The target is an ABM domain-containing protein from Streptomyces. Its binding site is a largely hydrophobic pocket formed by strands and helices, bordered by a helix with exposed charged side chains.

Target sequence: MDPGRIPYRNDRGLPAPPDRRVKDMSNDLVRPVPAHEPPYYTVVFTSVLSDSQDGYPETARRMGKLVEEIPGFLGYESACAPGGLGITVAYFRDEESIAVWQRHPEHRAAQRYGRENWYREYTLHIGKVERSHSFSRESRPVPHGNAARGAEG

Starting design, a 92-residue minibinder: SLTPEEQRAISRLFRTLSRATKTGSEEDLDALLAAAEEVASLPLDEDEAEFKKEVEAFVRRLRRAKTLEEKREIAQEFYSRQYSPGQLGLMN

This is the structural model for those sequences.
């Protein structure tokens, strides 16, 4: 049941197109959340999982869908490593948007379950972004006949 | 929504995935493949269609792998996509 679900979209966080999912999972690239006009906020969640992990991936997937419904949510990057280390950096327009997500009933239930079952430890850091920059390497122009633009991925 | 049978199959997939990535053994990778094939065969509803396609691609890659090390790498990549924390930990 999804009592707080509000349909909305942002330009980040959506699943890859279906036809890309069939091709190859090993080479999907992580794309950074675009730089936004400051100020905005980051939330950094770093966790270490225990051996008790039932329901974790299903719930993480659900939370990723729900957070997209928060109006001030700007996107996130998330990764994990073998051994249970996980890191998420989430970006929000303002502190009010963070608070709305923090109070979301399904999110709170997932956190209670996680404290009792999934996490050996975690930290959370909330920061204000006062400056941001982006960089993209453009392909060097290539001579005719050497179209290397598609190879940069 | 998931039936109890579907939920059990998906839970078995994730348990075998977690175990196989820890041990790397052929026995655990074989169990992982079998669990993934079971999930790929389920008539999951539209809300789970993208997940089912991910599992189908995983099965295809794992069957195609020629060495134990390739299987380990494929399992690790799938684990990383499924076990990222996402938005689980945003509380104050």
């Amino acid at each position: 049941m999804d009592p707080g679900r509000i349909p909305y979209r942002n330009d980040r966080g959506l699943p890859a197109p279906p036809d890309r999912r069939v091709k190859d999972m090993s080479n999907d690239l992580v794309r950074p959340v675009p730089a936004h006009e400051p100020p905005y906020y980051t939330v950094v969640f770093t966790s270490v999982l225990s051996d008790s992990q039932d329901g974790y991936p299903e719930t993480a997937r659900r939370m990723g869908k729900l957070v997209e419904e928060i109006p001030g949510f700007l996107g996130y990057e998330s990764a994990c490593a073998p051994g249970g280390l996980g890191i998420t950096v989430a970006y929000f327009r303002d502190e009010e948007s963070i608070a709305v997500w923090q109070r979301h009933p399904e999110h709170r239930a997932a956190q209670r379950y996680g404290r009792e079952n999934w996490y050996r430890e975690y930290t959370l850091h909330i920061g204000k972004v006062e400056r941001s920059h982006s960089f993209s390497r453009e392909s060097r122009p290539v001579p005719h006949g050497n179209a290397a633009r598609g190879a940069e991925g | 929504s998931l039936t109890p049978e579907e939920q059990r199959a998906i839970s078995r997939l994730f348990r075998t995935l977690s175990r196989a990535t820890k041990t790397g053994s052929e026995e655990d990778l074989d169990a992982l493949l079998a669990a993934a094939e079971e999930v790929a065969s389920l008539p999951l509803d539209e809300d789970e269609a993208e997940f089912k396609k991910e599992v189908e691609a995983f099965v295809r890659r794992l069957r195609r792998a020629k060495t134990l090390e390739e299987k380990r790498e494929i399992a690790q990549e799938f684990y990383s996509r499924q076990y990222s924390p996402g938005q689980l930990g945003l509380m104050n």

The binder sets its C-terminal loop in the pocket and makes further contacts through helices 1, 3 and 4. All structures and binding effects described here come from computation, not measurement. Each variant is built on and compared with the working design, the best one so far.

The variant S84->K is predicted to bind far more weakly than the starting design. Binder S84, at the start of the C-terminal loop, lies against target S78. With lysine there, the binder cannot be placed reliably, which suggests too little room for a long, charged side chain.

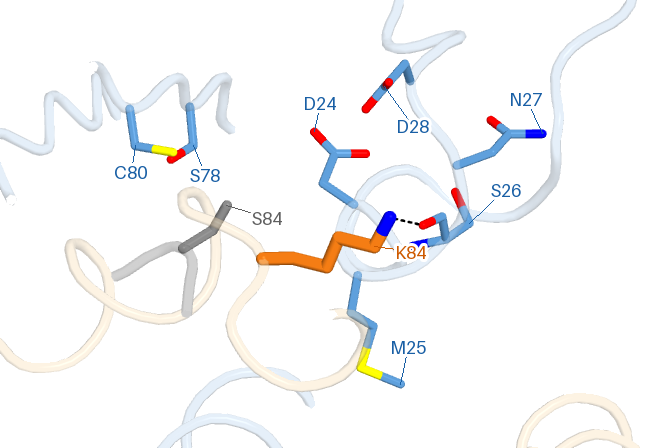
S84->K is shown near target S78 and C80, with the old side chain gray, the new one orange and target residues blue. Dashes in these pictures mark polar contacts in a single prediction; only those that persist from model to model count as bonds in the text.

With R61->Y in the binder, predicted affinity holds about level. The helix 3 arginine has no stable target partner, whereas tyrosine reaches target D24. Binder E77 also meets target M25 but approaches the like-charged D24, so gains and costs may cancel. The substitution is not kept.

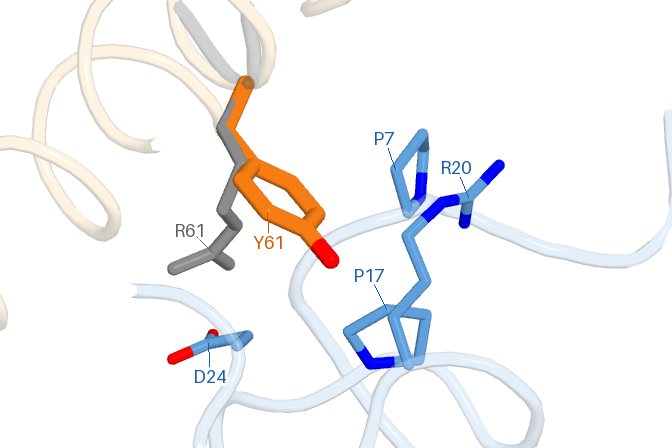
R61->Y is shown near target R20 and D24, with the old binder laid onto the new pose.

Modelled binding drops sharply with I10->Q + Q82->W. Binder I10 rests against target E58, and binder Q82 grazes target P57 and R61. The variant has no dependable placement, and either the loss of a nonpolar contact or the bulk of tryptophan could be responsible.

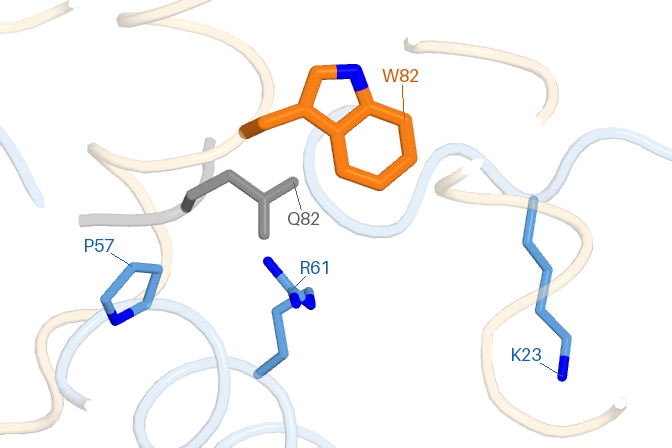
Q82->W is shown with target K23, P57 and R61.

The variant R61->K + N92->S is expected to bind about as strongly as the working design. Binder position 61 stays positive and without a lasting contact, while the terminal serine brushes target Q102, as asparagine does, and also R108. Both changes appear peripheral, and neither is retained.

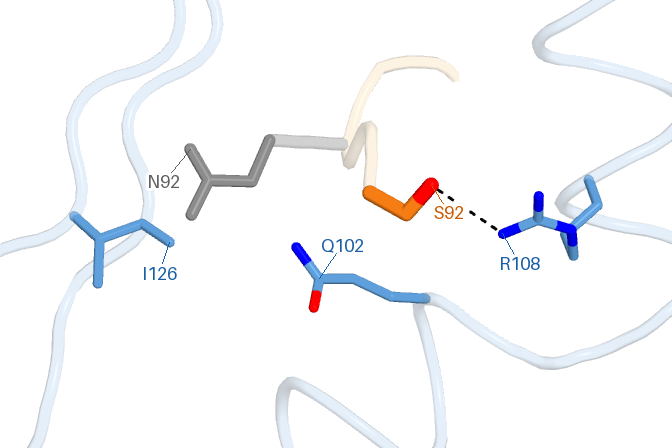
N92->S is shown with target Q102, R108 and I126.

When Q87->M + L90->P enters the binder's C-terminal loop, predicted affinity rises greatly. Methionine gives up glutamine's hydrogen bond to target W101 but still lies among target M63, V67, F73, Y76 and W101, and adds A90 and F92. A flexible nonpolar side chain plausibly suits this lining better than an amide.

Proline meets target F45, Q111 and Y122, leaving leucine's place beside V43, F92 and W101. As the pose shifts, binder M91 moves onto target V43 and W101, and binder G89 takes over a backbone hydrogen bond to target H107. Neither substitution can be credited alone, and both join the working design.

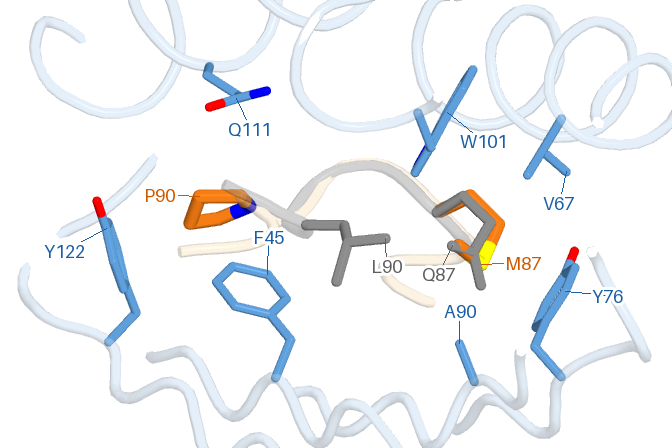
Q87->M + L90->P is shown with target F45, V67, Y76, A90, W101, Q111 and Y122.

Computed binding goes down with R61->D + Y79->H. Binder Y79, on helix 4, now hydrogen bonds to target Q53, and the shorter histidine loses that contact. Binder position 61 gives up only a glancing touch on target I6. The lost hydrogen bond is the likelier cause, though the pairing leaves this open.

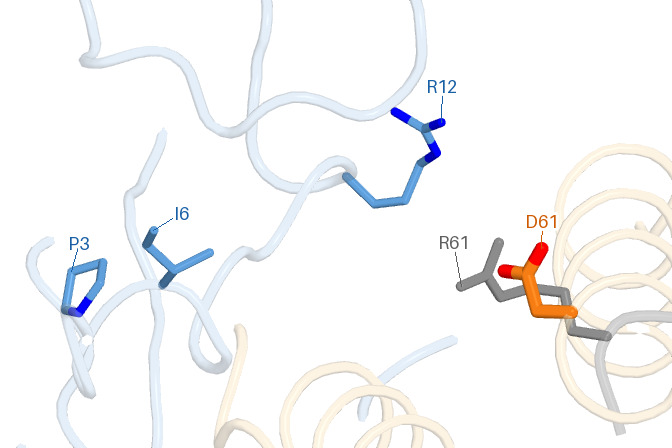
R61->D is shown with target P3, I6 and R12.

The variant F51->I is predicted to bind more strongly than the working design. Both side chains on binder helix 3 lean against target R61, so the contacts do not explain the gain. The pose shifts, and the smaller side chain may let the helix settle more comfortably. I51 is carried forward.

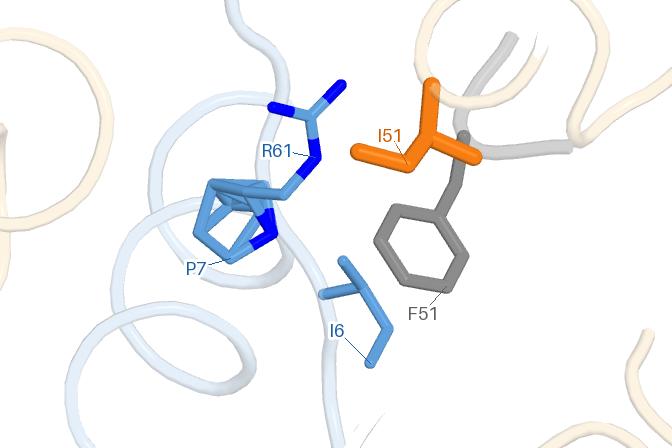
F51->I is shown with target I6, P7 and R61.

With E48->K in the binder, expected affinity falls. This loop glutamate forms a salt bridge with target K65, while lysine finds no stable partner. Reversing the charge probably costs a useful attraction at the edge of the site.

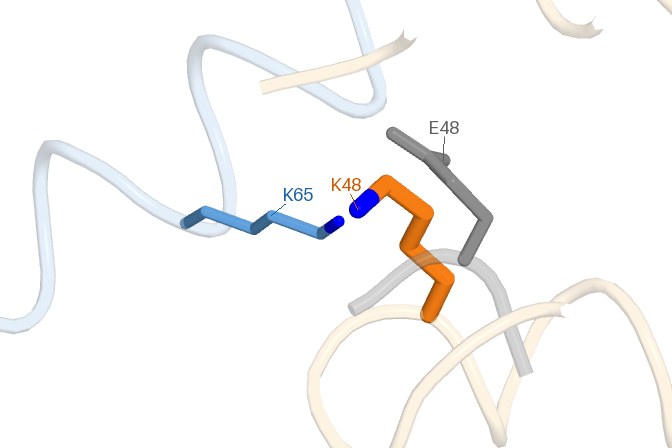
E48->K is shown with target K65.

Predicted binding goes down steeply with E54->K. Binder helix 3 loses its salt bridge to target R61 and the pose shifts. That arginine pairs with binder E48 instead and loses its hydrogen bond to binder Q82, suggesting that E54 helps organize several contacts.

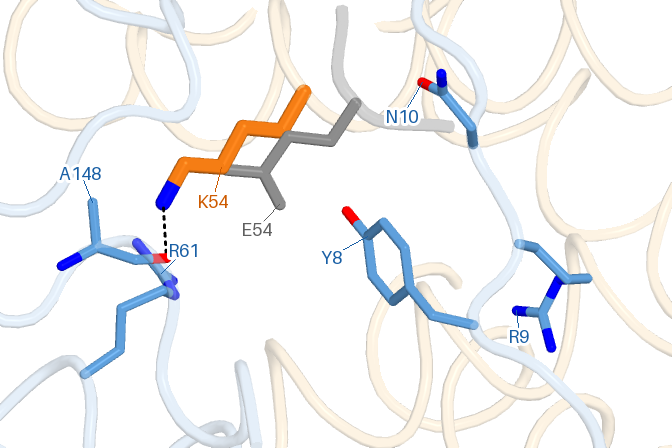
E54->K is shown with target Y8, R9, N10 and R61.

The variant E54->Q is computed to bind more weakly than the working design. Glutamine has nearly the shape of glutamate, yet target R61 again turns to binder E48 and parts from binder Q82. The negative charge itself thus seems to matter, with its removal costing less than its reversal.

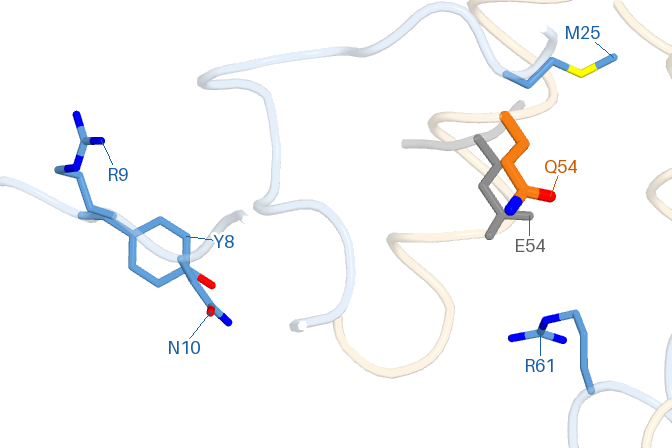
E54->Q is shown with target Y8, R9, M25 and R61.

When the binder takes A57->R + Y79->V, modelled affinity falls markedly. Neither residue at binder position 57 holds a target contact, while valine cannot make tyrosine's hydrogen bond to target Q53. In the shifted pose, binder S84 loses target C80, and binder M91 loses target F92 and I98. New contacts, including a salt bridge from binder R15 to target D54, apparently do not compensate. The share of each substitution is unresolved.

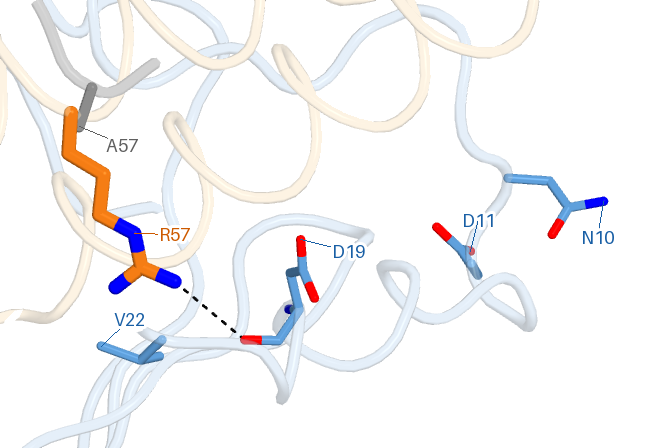
A57->R is shown with target N10, D11, D19 and V22.

Expected binding drops sharply with E54->Y. Tyrosine cannot form the salt bridge to target R61 and only skims target A16. Binder helix 1 picks up contacts with target G13, L14 and P15, while binder S11, E48 and I51 lose target E58, K65 and R61, respectively. Added bulk may compound the missing charge.

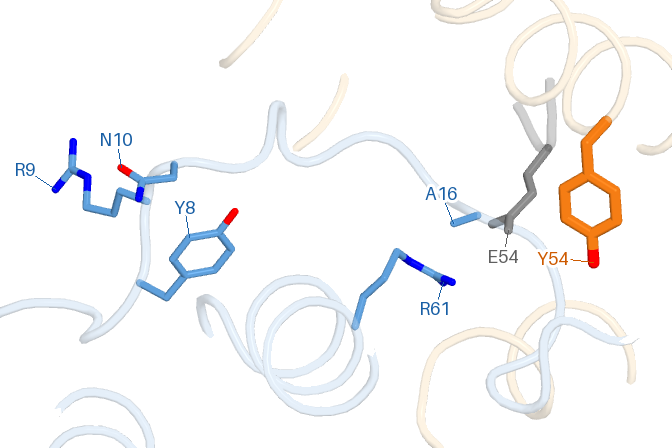
E54->Y is shown with target Y8, R9, A16 and R61.

The variant F14->R is predicted to bind much more weakly than the working design. The helix 1 phenylalanine covers target P57 and E58. Arginine still touches P57 and forms a salt bridge with E58, but the pose shifts, and binder S11, E48 and Y79 lose their bonds to target E58, K65 and Q53. The new charge pair seems worth less than the arrangement the ring supports.

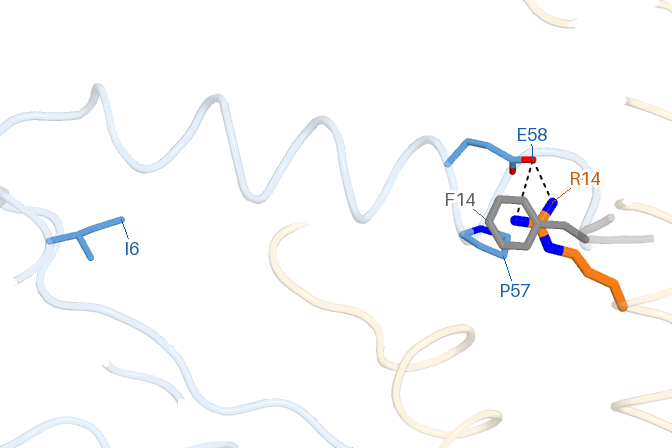
F14->R is shown with target I6, P57 and E58.

With R81->P in the binder, computed affinity falls steeply. The arginine hydrogen bonds to target N27 and the backbone of target S26, whereas the variant yields no trustworthy complex. Proline lacks a backbone amide hydrogen and may distort helix 4 just ahead of the pocket-binding loop.

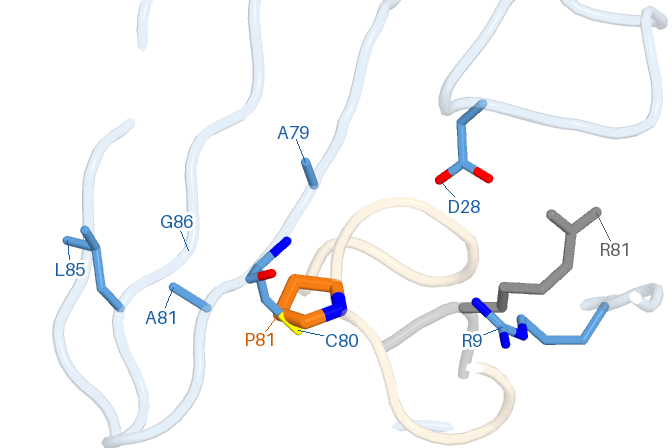
R81->P is shown near target D28, A79 and C80, with the variant laid onto the earlier design's pose.

Modelled binding stays about the same with E77->W. The helix 4 glutamate has no persistent target contact, and tryptophan reaches target M25 in a shifted pose. Contact outside the main site apparently adds little, and the working design stands.

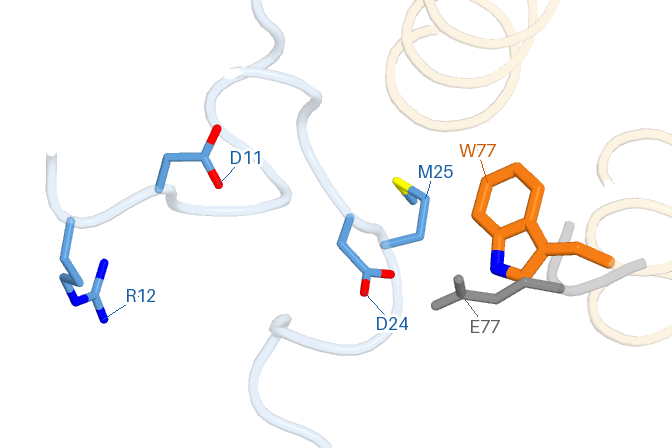
E77->W is shown with target D11, R12, D24 and M25.

The variant E48->D + R81->T is expected to bind about as well as the working design. Aspartate preserves the salt bridge to target K65. Threonine loses the hydrogen bonds to target S26 and N27 and merely grazes M25. Unless the two changes offset each other, those bonds are dispensable, which points to backbone distortion as proline's problem at binder position 81. Neither substitution is kept.

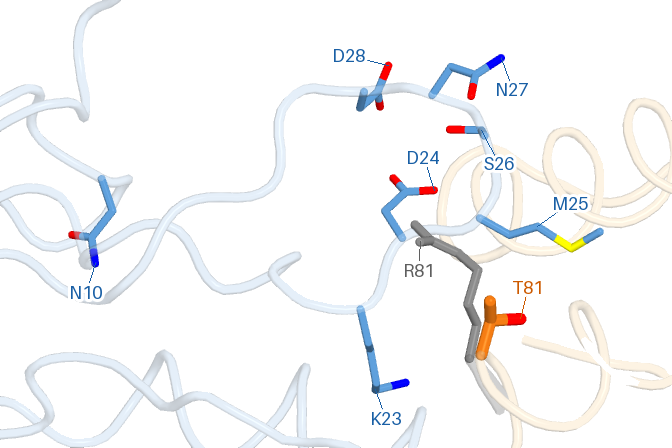
R81->T is shown with target M25, S26 and N27.

When the binder takes E77->D + N92->V, predicted affinity falls. Neither acid at binder position 77 engages the target steadily. The terminal valine trades asparagine's packing against target Q102 for a backbone hydrogen bond and touches target L124, but the pose shifts and binder M91 loses target F92. A poorer seat for M91 may explain the loss, though neither substitution is isolated.

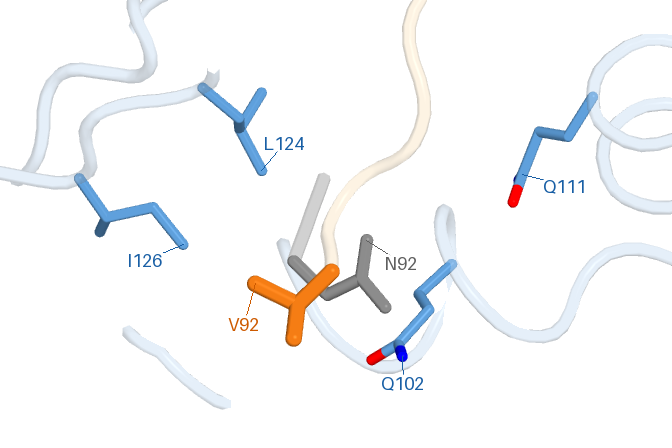
N92->V is shown with target Q102, Q111, L124 and I126.

The best design overall carries F51->I + Q87->M + L90->P and is predicted to bind far more strongly than the starting design, with a confidently modelled interface.

Final sequence: SLTPEEQRAISRLFRTLSRATKTGSEEDLDALLAAAEEVASLPLDEDEAEIKKEVEAFVRRLRRAKTLEEKREIAQEFYSRQYSPGMLGPMN

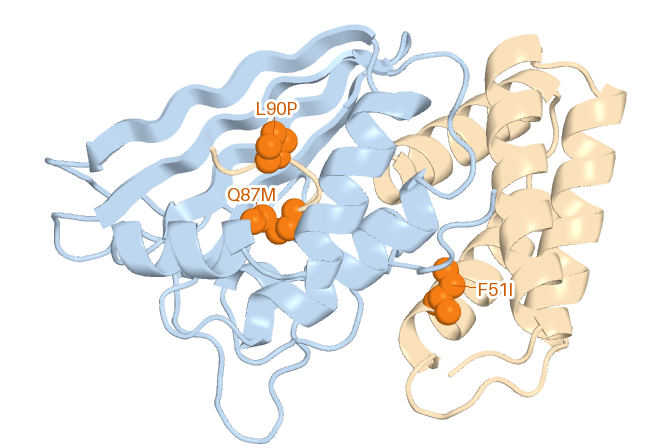
The final complex is shown with the target pale blue, the binder pale orange and the side chains that differ from the start as orange spheres.

Against this target, the predictions favor a nonpolar binder loop that fills the pocket: M87 among target M63, V67, F73, Y76 and W101, together with P90 against target F45 and Y122. Binder P85, L88 and M91 add packing, though none is varied here, and the loop's backbone hydrogen bonds to target S78, T88 and H107.

Around the pocket, they favor acidic residues at binder positions 48 and 54, facing target K65 and R61, and isoleucine over phenylalanine at binder position 51. They also favor keeping the ring of binder F14 over target P57, the small binder S84 beside target S78 and, less certainly, binder Y79 within reach of target Q53. They disfavor positive charges at binder positions 14, 48, 54 and 84, loss of the charge at 54, and proline at 81 in helix 4. Added aromatic contacts with target D24 or M25 bring no clear predicted gain.